# Nanobody loops against a DUF3630 protein

The target is a DUF3630 domain-containing protein from Photobacterium, possibly just one domain of it. Its site consists mostly of strands, with neighboring helix and loop residues.

Target sequence: MLVEQRNFTLCGNQQGNACVRVIPTGKLEVIIADDESLCEAEFSQLWFNKAGMKTLLVCREQEQVCWQLDLTNKDAKELECLIESAQEEFEILMRAL

Starting nanobody: EVQLVESGGGVVQPGRSLRLSCAASGFSIRNFSMHWVRQAPGKGLEWIGNIFFDGSTDYNPSLKSLVTISRDDSTNTLYLQMNSLRAEDTAIYYCARDEGTRVGGEEVNDYWGKGTLVTVSS

In silico complex, binder last:
Amino acid sequence: MLVEQRNFTLCGNQQGNACVRVIPTGKLEVIIADDESLCEAEFSQLWFNKAGMKTLLVCREQEQVCWQLDLTNKDAKELECLIESAQEEFEILMRAL
Amino acid sequence: EVQLVESGGGVVQPGRSLRLSCAASGFSIRNFSMHWVRQAPGKGLEWIGNIFFDGSTDYNPSLKSLVTISRDDSTNTLYLQMNSLRAEDTAIYYCARDEGTRVGGEEVNDYWGKGTLVTVSS
Repeated sequence: MLVEQRNFTLCGNQQGNACVRVIPTGKLEVIIADDESLCEAEFSQLWFNKAGMKTLLVCREQEQVCWQLDLTNKDAKELECLIESAQEEFEILMRAL
Repeated sequence: EVQLVESGGGVVQPGRSLRLSCAASGFSIRNFSMHWVRQAPGKGLEWIGNIFFDGSTDYNPSLKSLVTISRDDSTNTLYLQMNSLRAEDTAIYYCARDEGTRVGGEEVNDYWGKGTLVTVSS
């Protein structure tokens, strides 16, 4: 299964770029270029919240916000599509077993 | 159990101001996007605005100059301040917790209060 990677320009109050890796088994890895911090989450911890001209990608743990990315609506849609594709490919493989 | 209870509605004269409250229980409002929505008699739902977990707000452009959304995390209460009220602001006002769209899963239903009626009448 292929790990997809994208670089997104953050918007709103965040600045800089984020390198986002979609791990097909259900994990997202994020490296924010400015401070090189690694953020990660299982897909089950992630939510999209639309906010006018941007979309927030929010990681929650036990209903508490751990971290967020402020993405353009276009980039958030691209990321959503990548995750859906990864989940679909994984489900097809598991069904064949 | 998640509950949202709106209050502060009633009859108010045109040109006056009114502050609505939404008491939340079963969760901390600081961790969710919270919305105000209204429904005038015989009309559909009209989104007023929201406050995000980081405290930033977004508003319906047609209402932006007339409304302010705030919250008090210590009392777990959401507020809607409405100014210069007009007859067309007569509506049932609802607060809602917006779950967002779960990544890689199905949409989860939002939680809504029962609403509070505001009547603007001379």

Every verdict on binding comes from computation: structures and outcomes alike are predicted, not measured. Numbering runs sequentially along each chain, without an antibody scheme. Each variant alters the nanobody's binding loops, or CDRs, and is compared with the template, the best design so far.

## The loops along the target's strands

Problem: What do Asn31Glu in CDR1 and Val108Ile in CDR3 do?

Solution: The variant is predicted to bind worse. In the template, Asn31 hydrogen-bonds to the backbone of target Val65, and Val108 rests on target Trp47. No reliable pose emerges, so repulsion between the new glutamate and target Glu63 is only a possibility.

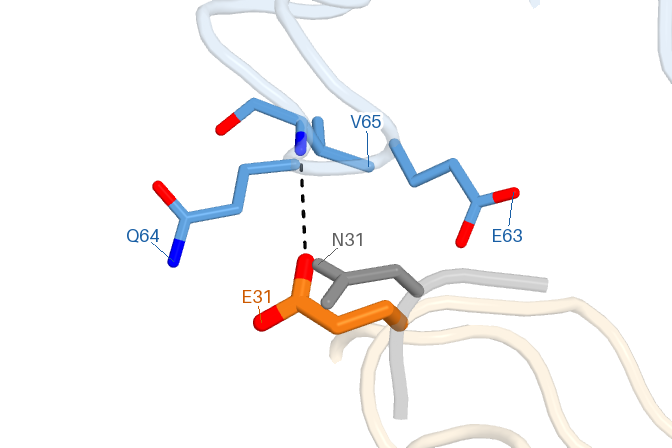
Asn31Glu is shown near target Glu63, Gln64 and Val65, with the old side chain gray, the new orange and target residues blue. Throughout, dashed lines are the polar contacts of just the one model drawn; the text goes by what most predictions agree on, which may be fewer bonds.

Problem: How does CDR3 respond to Val103Ile and Gly104Phe?

Solution: Predicted binding is about the same, so the template stays. Ile103 keeps valine's hydrophobic contacts and backbone bond to target Leu46. Phe104 lies against target Phe43, Ser44 and Gln87, where glycine only grazed Gln87, but the extra contact brings no evident gain.

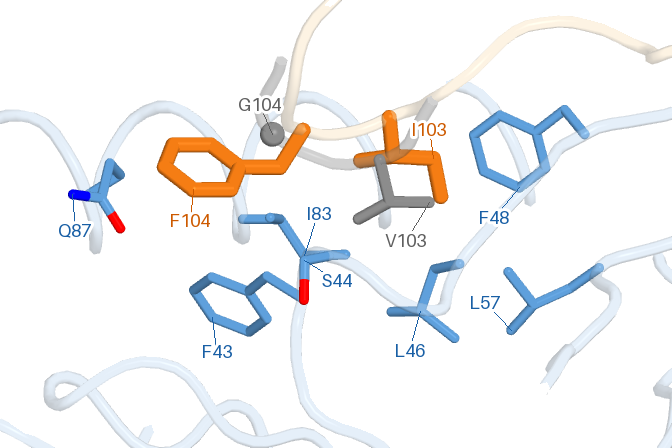
Val103Ile and Gly104Phe appear with target Phe43, Leu46, Phe48, Ile83 and Gln87.

Problem: What follows from Ser33Ile in CDR1 and Glu99Gln in CDR3?

Solution: This variant is predicted to bind far better and becomes the template. Ile33 presses on target Asn49, which serine hardly reached, and binder Asp98 gains a hydrogen bond to the same residue. Gln99 keeps the backbone bond to target Arg60 and adds contact with target Trp47. Closer packing and the loss of a negative charge may both contribute.

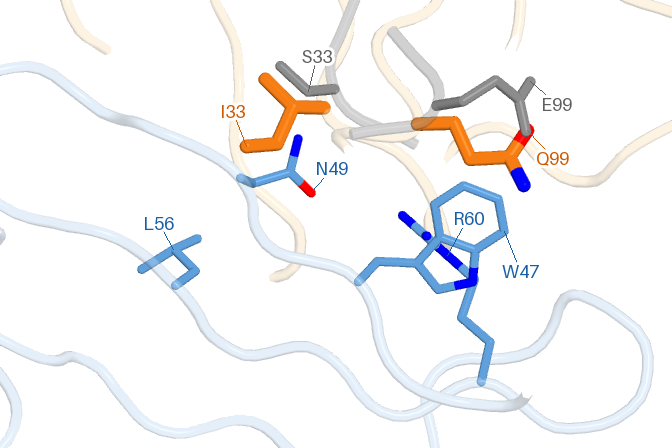
Ser33Ile and Glu99Gln are drawn with target Trp47, Asn49, Leu56 and Arg60.

Problem: What happens with Phe53Leu in CDR2 and Gly100Arg in CDR3?

Solution: Binding is predicted to be far worse, with no dependable pose. The template's Phe53 covers target Leu56, Val58, Val65 and Gln68, while Gly100 skims target Trp47, Phe48 and Asn49. Leucine may cover too little, or arginine may not fit.

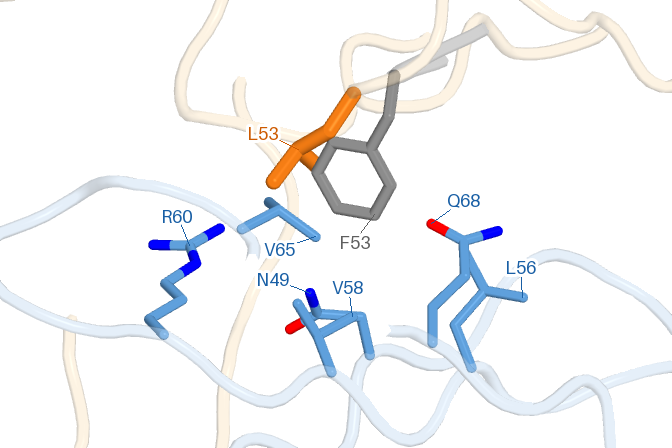
Phe53Leu is shown among target Leu56, Val58, Val65 and Gln68.

Problem: How do Gln99Ala and Arg102Lys in CDR3 fare?

Solution: The pair is predicted to bind better and is carried forward. Ala99 retains the contacts with target Trp47 and Arg60, suggesting that a long side chain is unnecessary. Lys102 stays on target Trp47 and trades a hydrogen bond to target Ser44 for packing. Binder Phe52 gains target Lys54, while binder Val103 loses target Ile83. These exchanges do not clearly explain the gain.

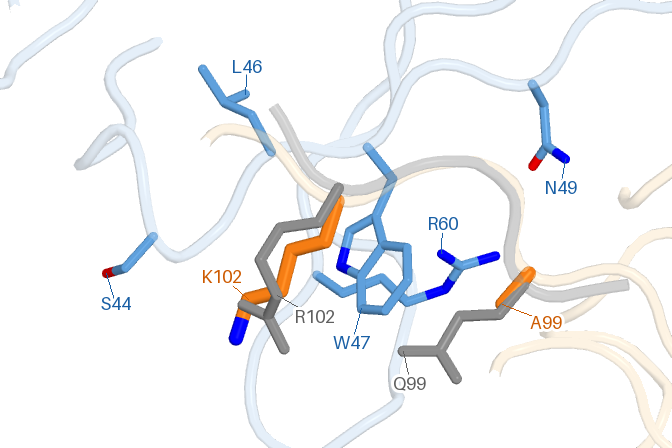
Gln99Ala and Arg102Lys appear beside target Ser44, Trp47 and Arg60.

## The loop flanks and the surface around target Asn49

Problem: What is the effect of Gly26Leu in CDR1 and Asp110Ile in CDR3?

Solution: Better binding is predicted, and both mutations join the template. Position 26 only brushes target Glu63 before and after, position 110 has no lasting contact, and binder Phe52 loses target Lys54. The contacts leave the improvement unexplained.

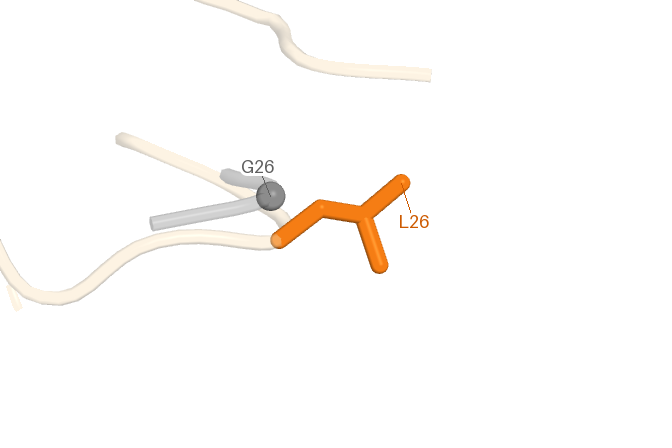
Gly26Leu is shown with no target residue close enough to draw.

Problem: What about Ser28Leu in CDR1 with Asp98Leu in CDR3?

Solution: The variant is predicted to bind far worse and cannot be placed reliably. Ser28 had no stable contact, whereas Asp98 hydrogen-bonded to target Asn49. Leucine's side chain cannot make that bond, a plausible cause.

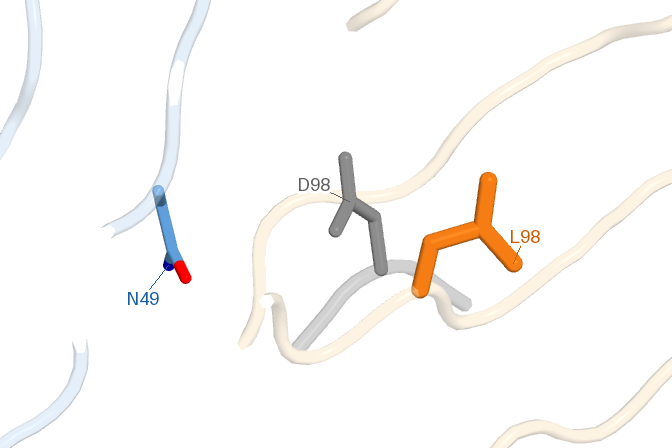
Asp98Leu is drawn beside target Asn49.

Problem: How do Phe53Leu and Gly100Arg behave on the updated template?

Solution: Again the prediction is far worse binding, without a trustworthy pose. The intervening mutations apparently do not compensate for removing the ring over target Leu56 and Val58 while adding bulk near target Phe48.

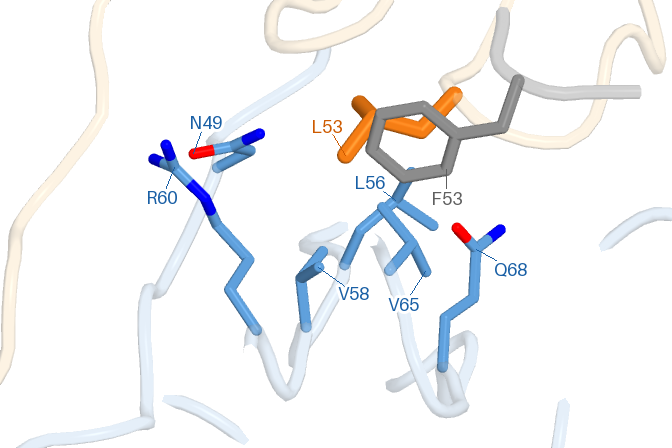
Phe53Leu appears with target Leu56, Val58, Val65 and Gln68.

Problem: What if Asp98Leu is paired with Phe52Leu in CDR2?

Solution: This combination is predicted to bind far worse. Leu52 loses the ring's contact with target Ala51, and Leu98 merely grazes target Asn49 and Arg60, although binder Ala99 gains a backbone bond to Asn49. Two large setbacks sharing Asp98Leu suggest that the aspartate matters, without isolating it.

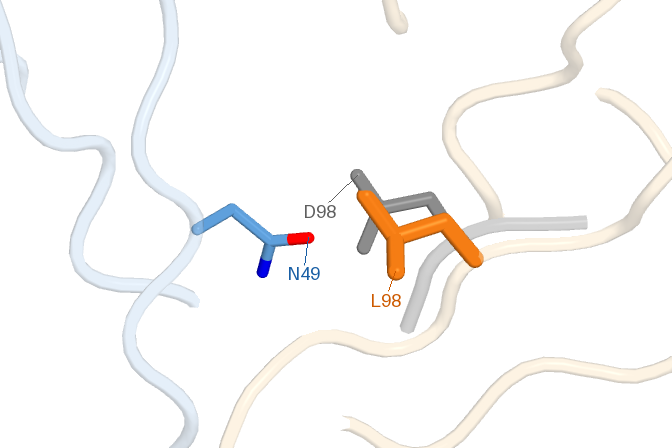
Asp98Leu is shown next to target Asn49.

Problem: What do Gly105Ser and Val108Pro in CDR3 change?

Solution: The variant is predicted to bind better and becomes the template. Neither position holds steady contact with the target, before or after, but binder Phe52 now reaches target Lys54 and Leu56. Replacing glycine and introducing proline both restrict the backbone, so the benefit may come through loop shape.

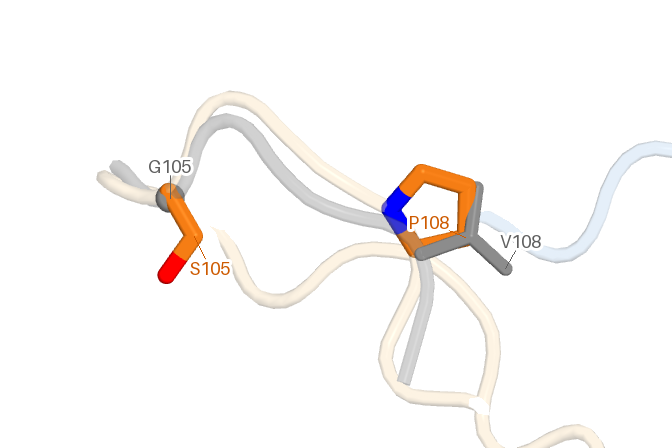
Gly105Ser and Val108Pro are shown with no target residue within drawing range.

## The target's Glu63 loop and helical edge

Problem: How do Ala99Glu and Val103Ile in CDR3 compare with the template?

Solution: Predicted binding is worse. Glu99 keeps alanine's contacts but brings negative charge close to target Glu63. Ile103 adds packing with target Phe43 and Ile83 yet loses the backbone bond to target Leu46, and binder Phe52 leaves target Lys54 and Leu56. New links from binder Arg97 to target Glu63 and binder Gly104 to target Glu84 do not compensate. Since Val103Ile was tolerated earlier, repulsion is the likelier cause.

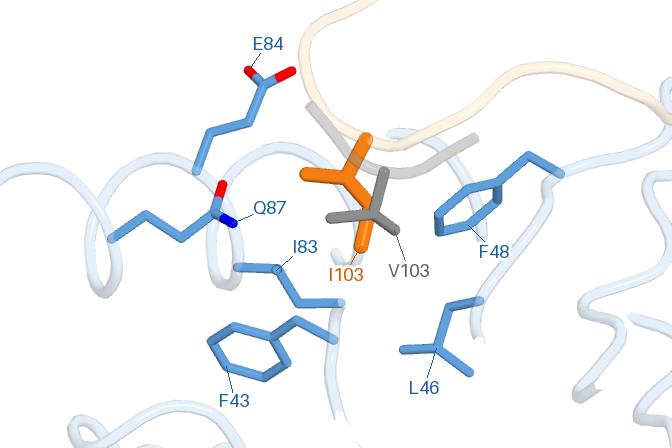
Val103Ile appears among target Phe43, Leu46, Phe48 and Ile83.

Problem: What comes of Asn31Gln in CDR1 and Gly100Ala in CDR3?

Solution: Far worse binding is predicted, and no credible pose results. Each mutation adds just one carbon. Glutamine may overshoot asparagine's bond to target Val65, or alanine may crowd the target strand around Phe48.

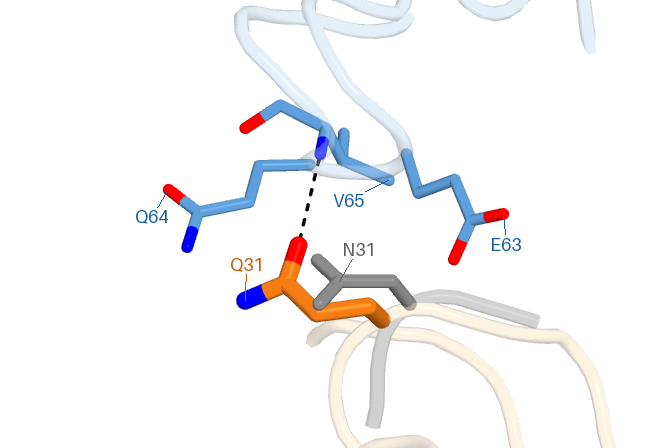
Asn31Gln is drawn with target Glu63, Gln64 and Val65.

Problem: What about Asn31Thr in CDR1 with Gly104His in CDR3?

Solution: The pair is predicted to bind worse. Thr31 keeps the backbone bond to target Arg60 but loses asparagine's packing and bonds to the backbone of target Glu63 instead of Val65. Binder Ala99 loses its own bond to Arg60. His104, like glycine, only brushes target Gln87, so position 31 seems more responsible.

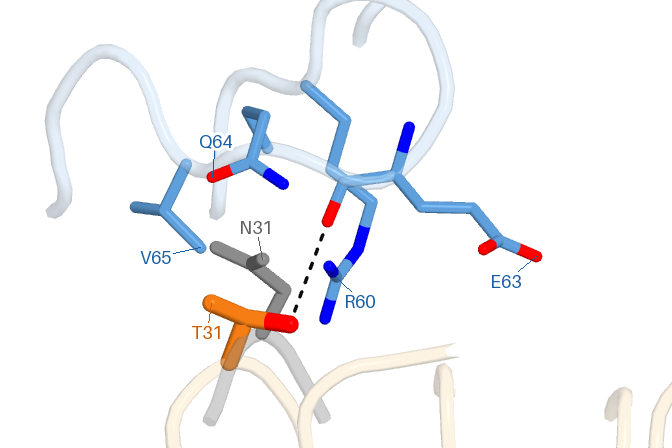
Asn31Thr is shown near target Arg60, Glu63, Gln64 and Val65.

## CDR2 and its neighboring loops

Problem: How do Ser56Ala in CDR2 and Asp98Glu in CDR3 fare?

Solution: The prediction is worse binding. Binder position 56 has no stable contact either way. Glu98 keeps the charge but loses the hydrogen bond to target Asn49, suggesting that length matters. Binder Ala99 gains a backbone bond to Asn49, while binder Phe52 loses target Lys54.

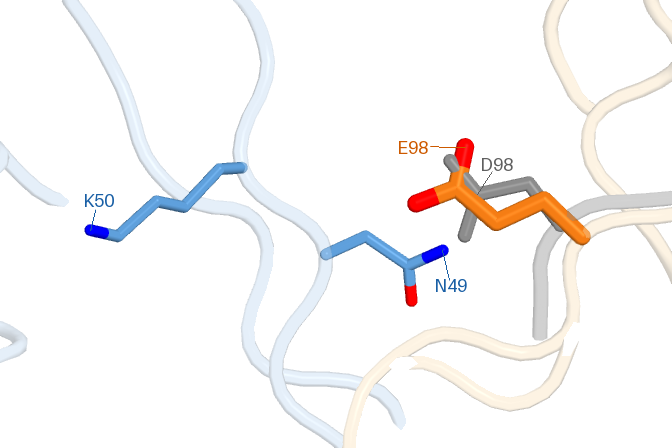
Asp98Glu appears beside target Asn49 and Lys50.

Problem: What do Phe52Asp in CDR2 and Gly104Leu in CDR3 do?

Solution: This variant is predicted to bind worse. Phe52 lay against target Ala51, Lys54 and Leu56, whereas aspartate scarcely reaches Lys54. Leu104 gains packing with target Phe43, Ile83, Glu84 and Gln87, and binder Asp54 bonds to target Asn13. Placing a charge by a largely nonpolar patch may outweigh those additions.

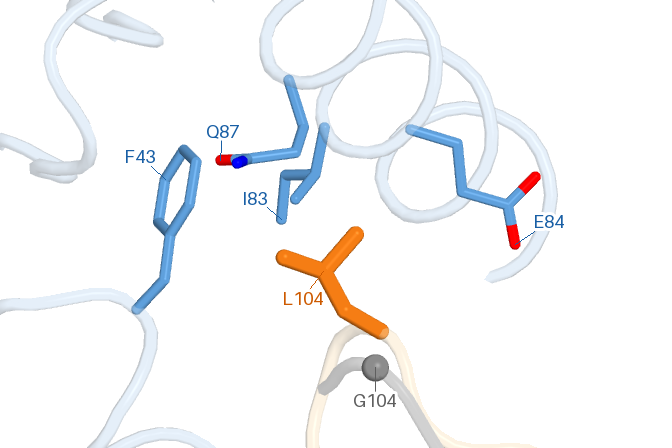
Gly104Leu is drawn among target Phe43, Ile83, Glu84 and Gln87.

Problem: What follows from Asn31His in CDR1 and Phe52Ile in CDR2?

Solution: Predicted binding is essentially unchanged, and the template stays. His31 preserves the bonds to target Arg60 and Val65 but stops packing against target Glu63, which forms a salt bridge with binder Arg97. Ile52 only skims target Ala51 and Lys54, so the ring's packing is either dispensable or compensated here.

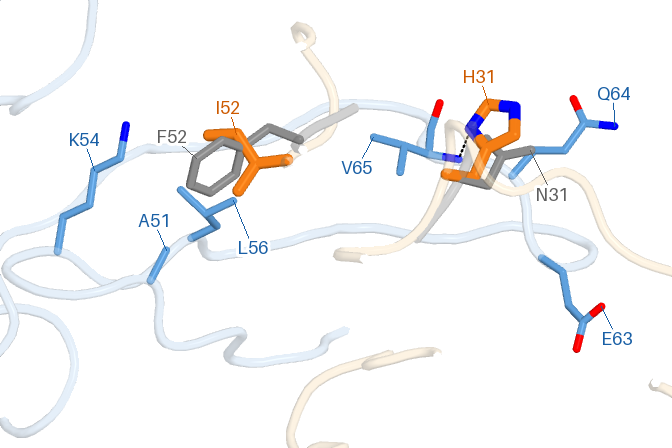
Asn31His and Phe52Ile appear with target Ala51, Lys54, Leu56, Glu63, Gln64 and Val65.

## The whole interface

The best design carries Gly26Leu, Ser33Ile, Glu99Ala, Arg102Lys, Gly105Ser, Val108Pro and Asp110Ile. It is predicted to bind far better than the start, with a confidently modelled interface.

Final nanobody: EVQLVESGGGVVQPGRSLRLSCAASLFSIRNFIMHWVRQAPGKGLEWIGNIFFDGSTDYNPSLKSLVTISRDDSTNTLYLQMNSLRAEDTAIYYCARDAGTKVGSEEPNIYWGKGTLVTVSS

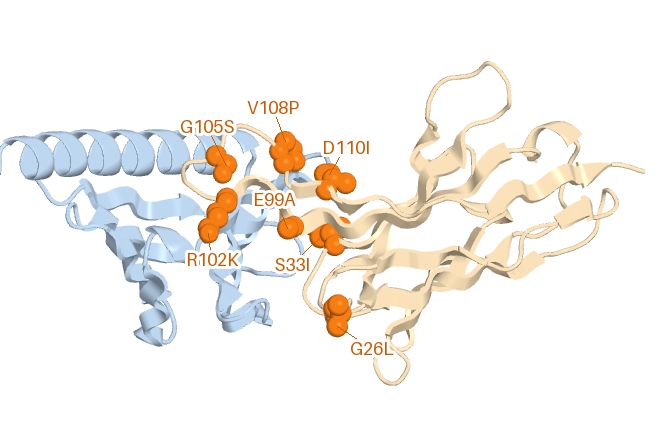
The final complex shows the target in pale blue and the binder in pale orange, with side chains that differ from the start as orange spheres.

The predictions favor a CDR3 whose Thr101 and Val103 pair backbone to backbone with target Phe48 and Leu46, while Ala99, Lys102 and Asn109 pack around target Trp47. Target Asn49 suits a hydrophobic Ile33 alongside a short, hydrogen-bonding Asp98. Binder position 31 does best with asparagine or histidine reaching the backbone of target Val65. In CDR2, the preference is for a hydrophobic residue at 52 and phenylalanine at 53. In CDR3, it is for glycine at 100, an uncharged residue at 99 and perhaps a stiffer backbone at 105 and 108.

The predictions disfavor acidic side chains at binder positions 31, 52 and 99, replacement of Asp98, and added bulk at 100, while extra packing at 104 shows no net benefit. Because every variant changes two residues, each single-position preference remains an inference.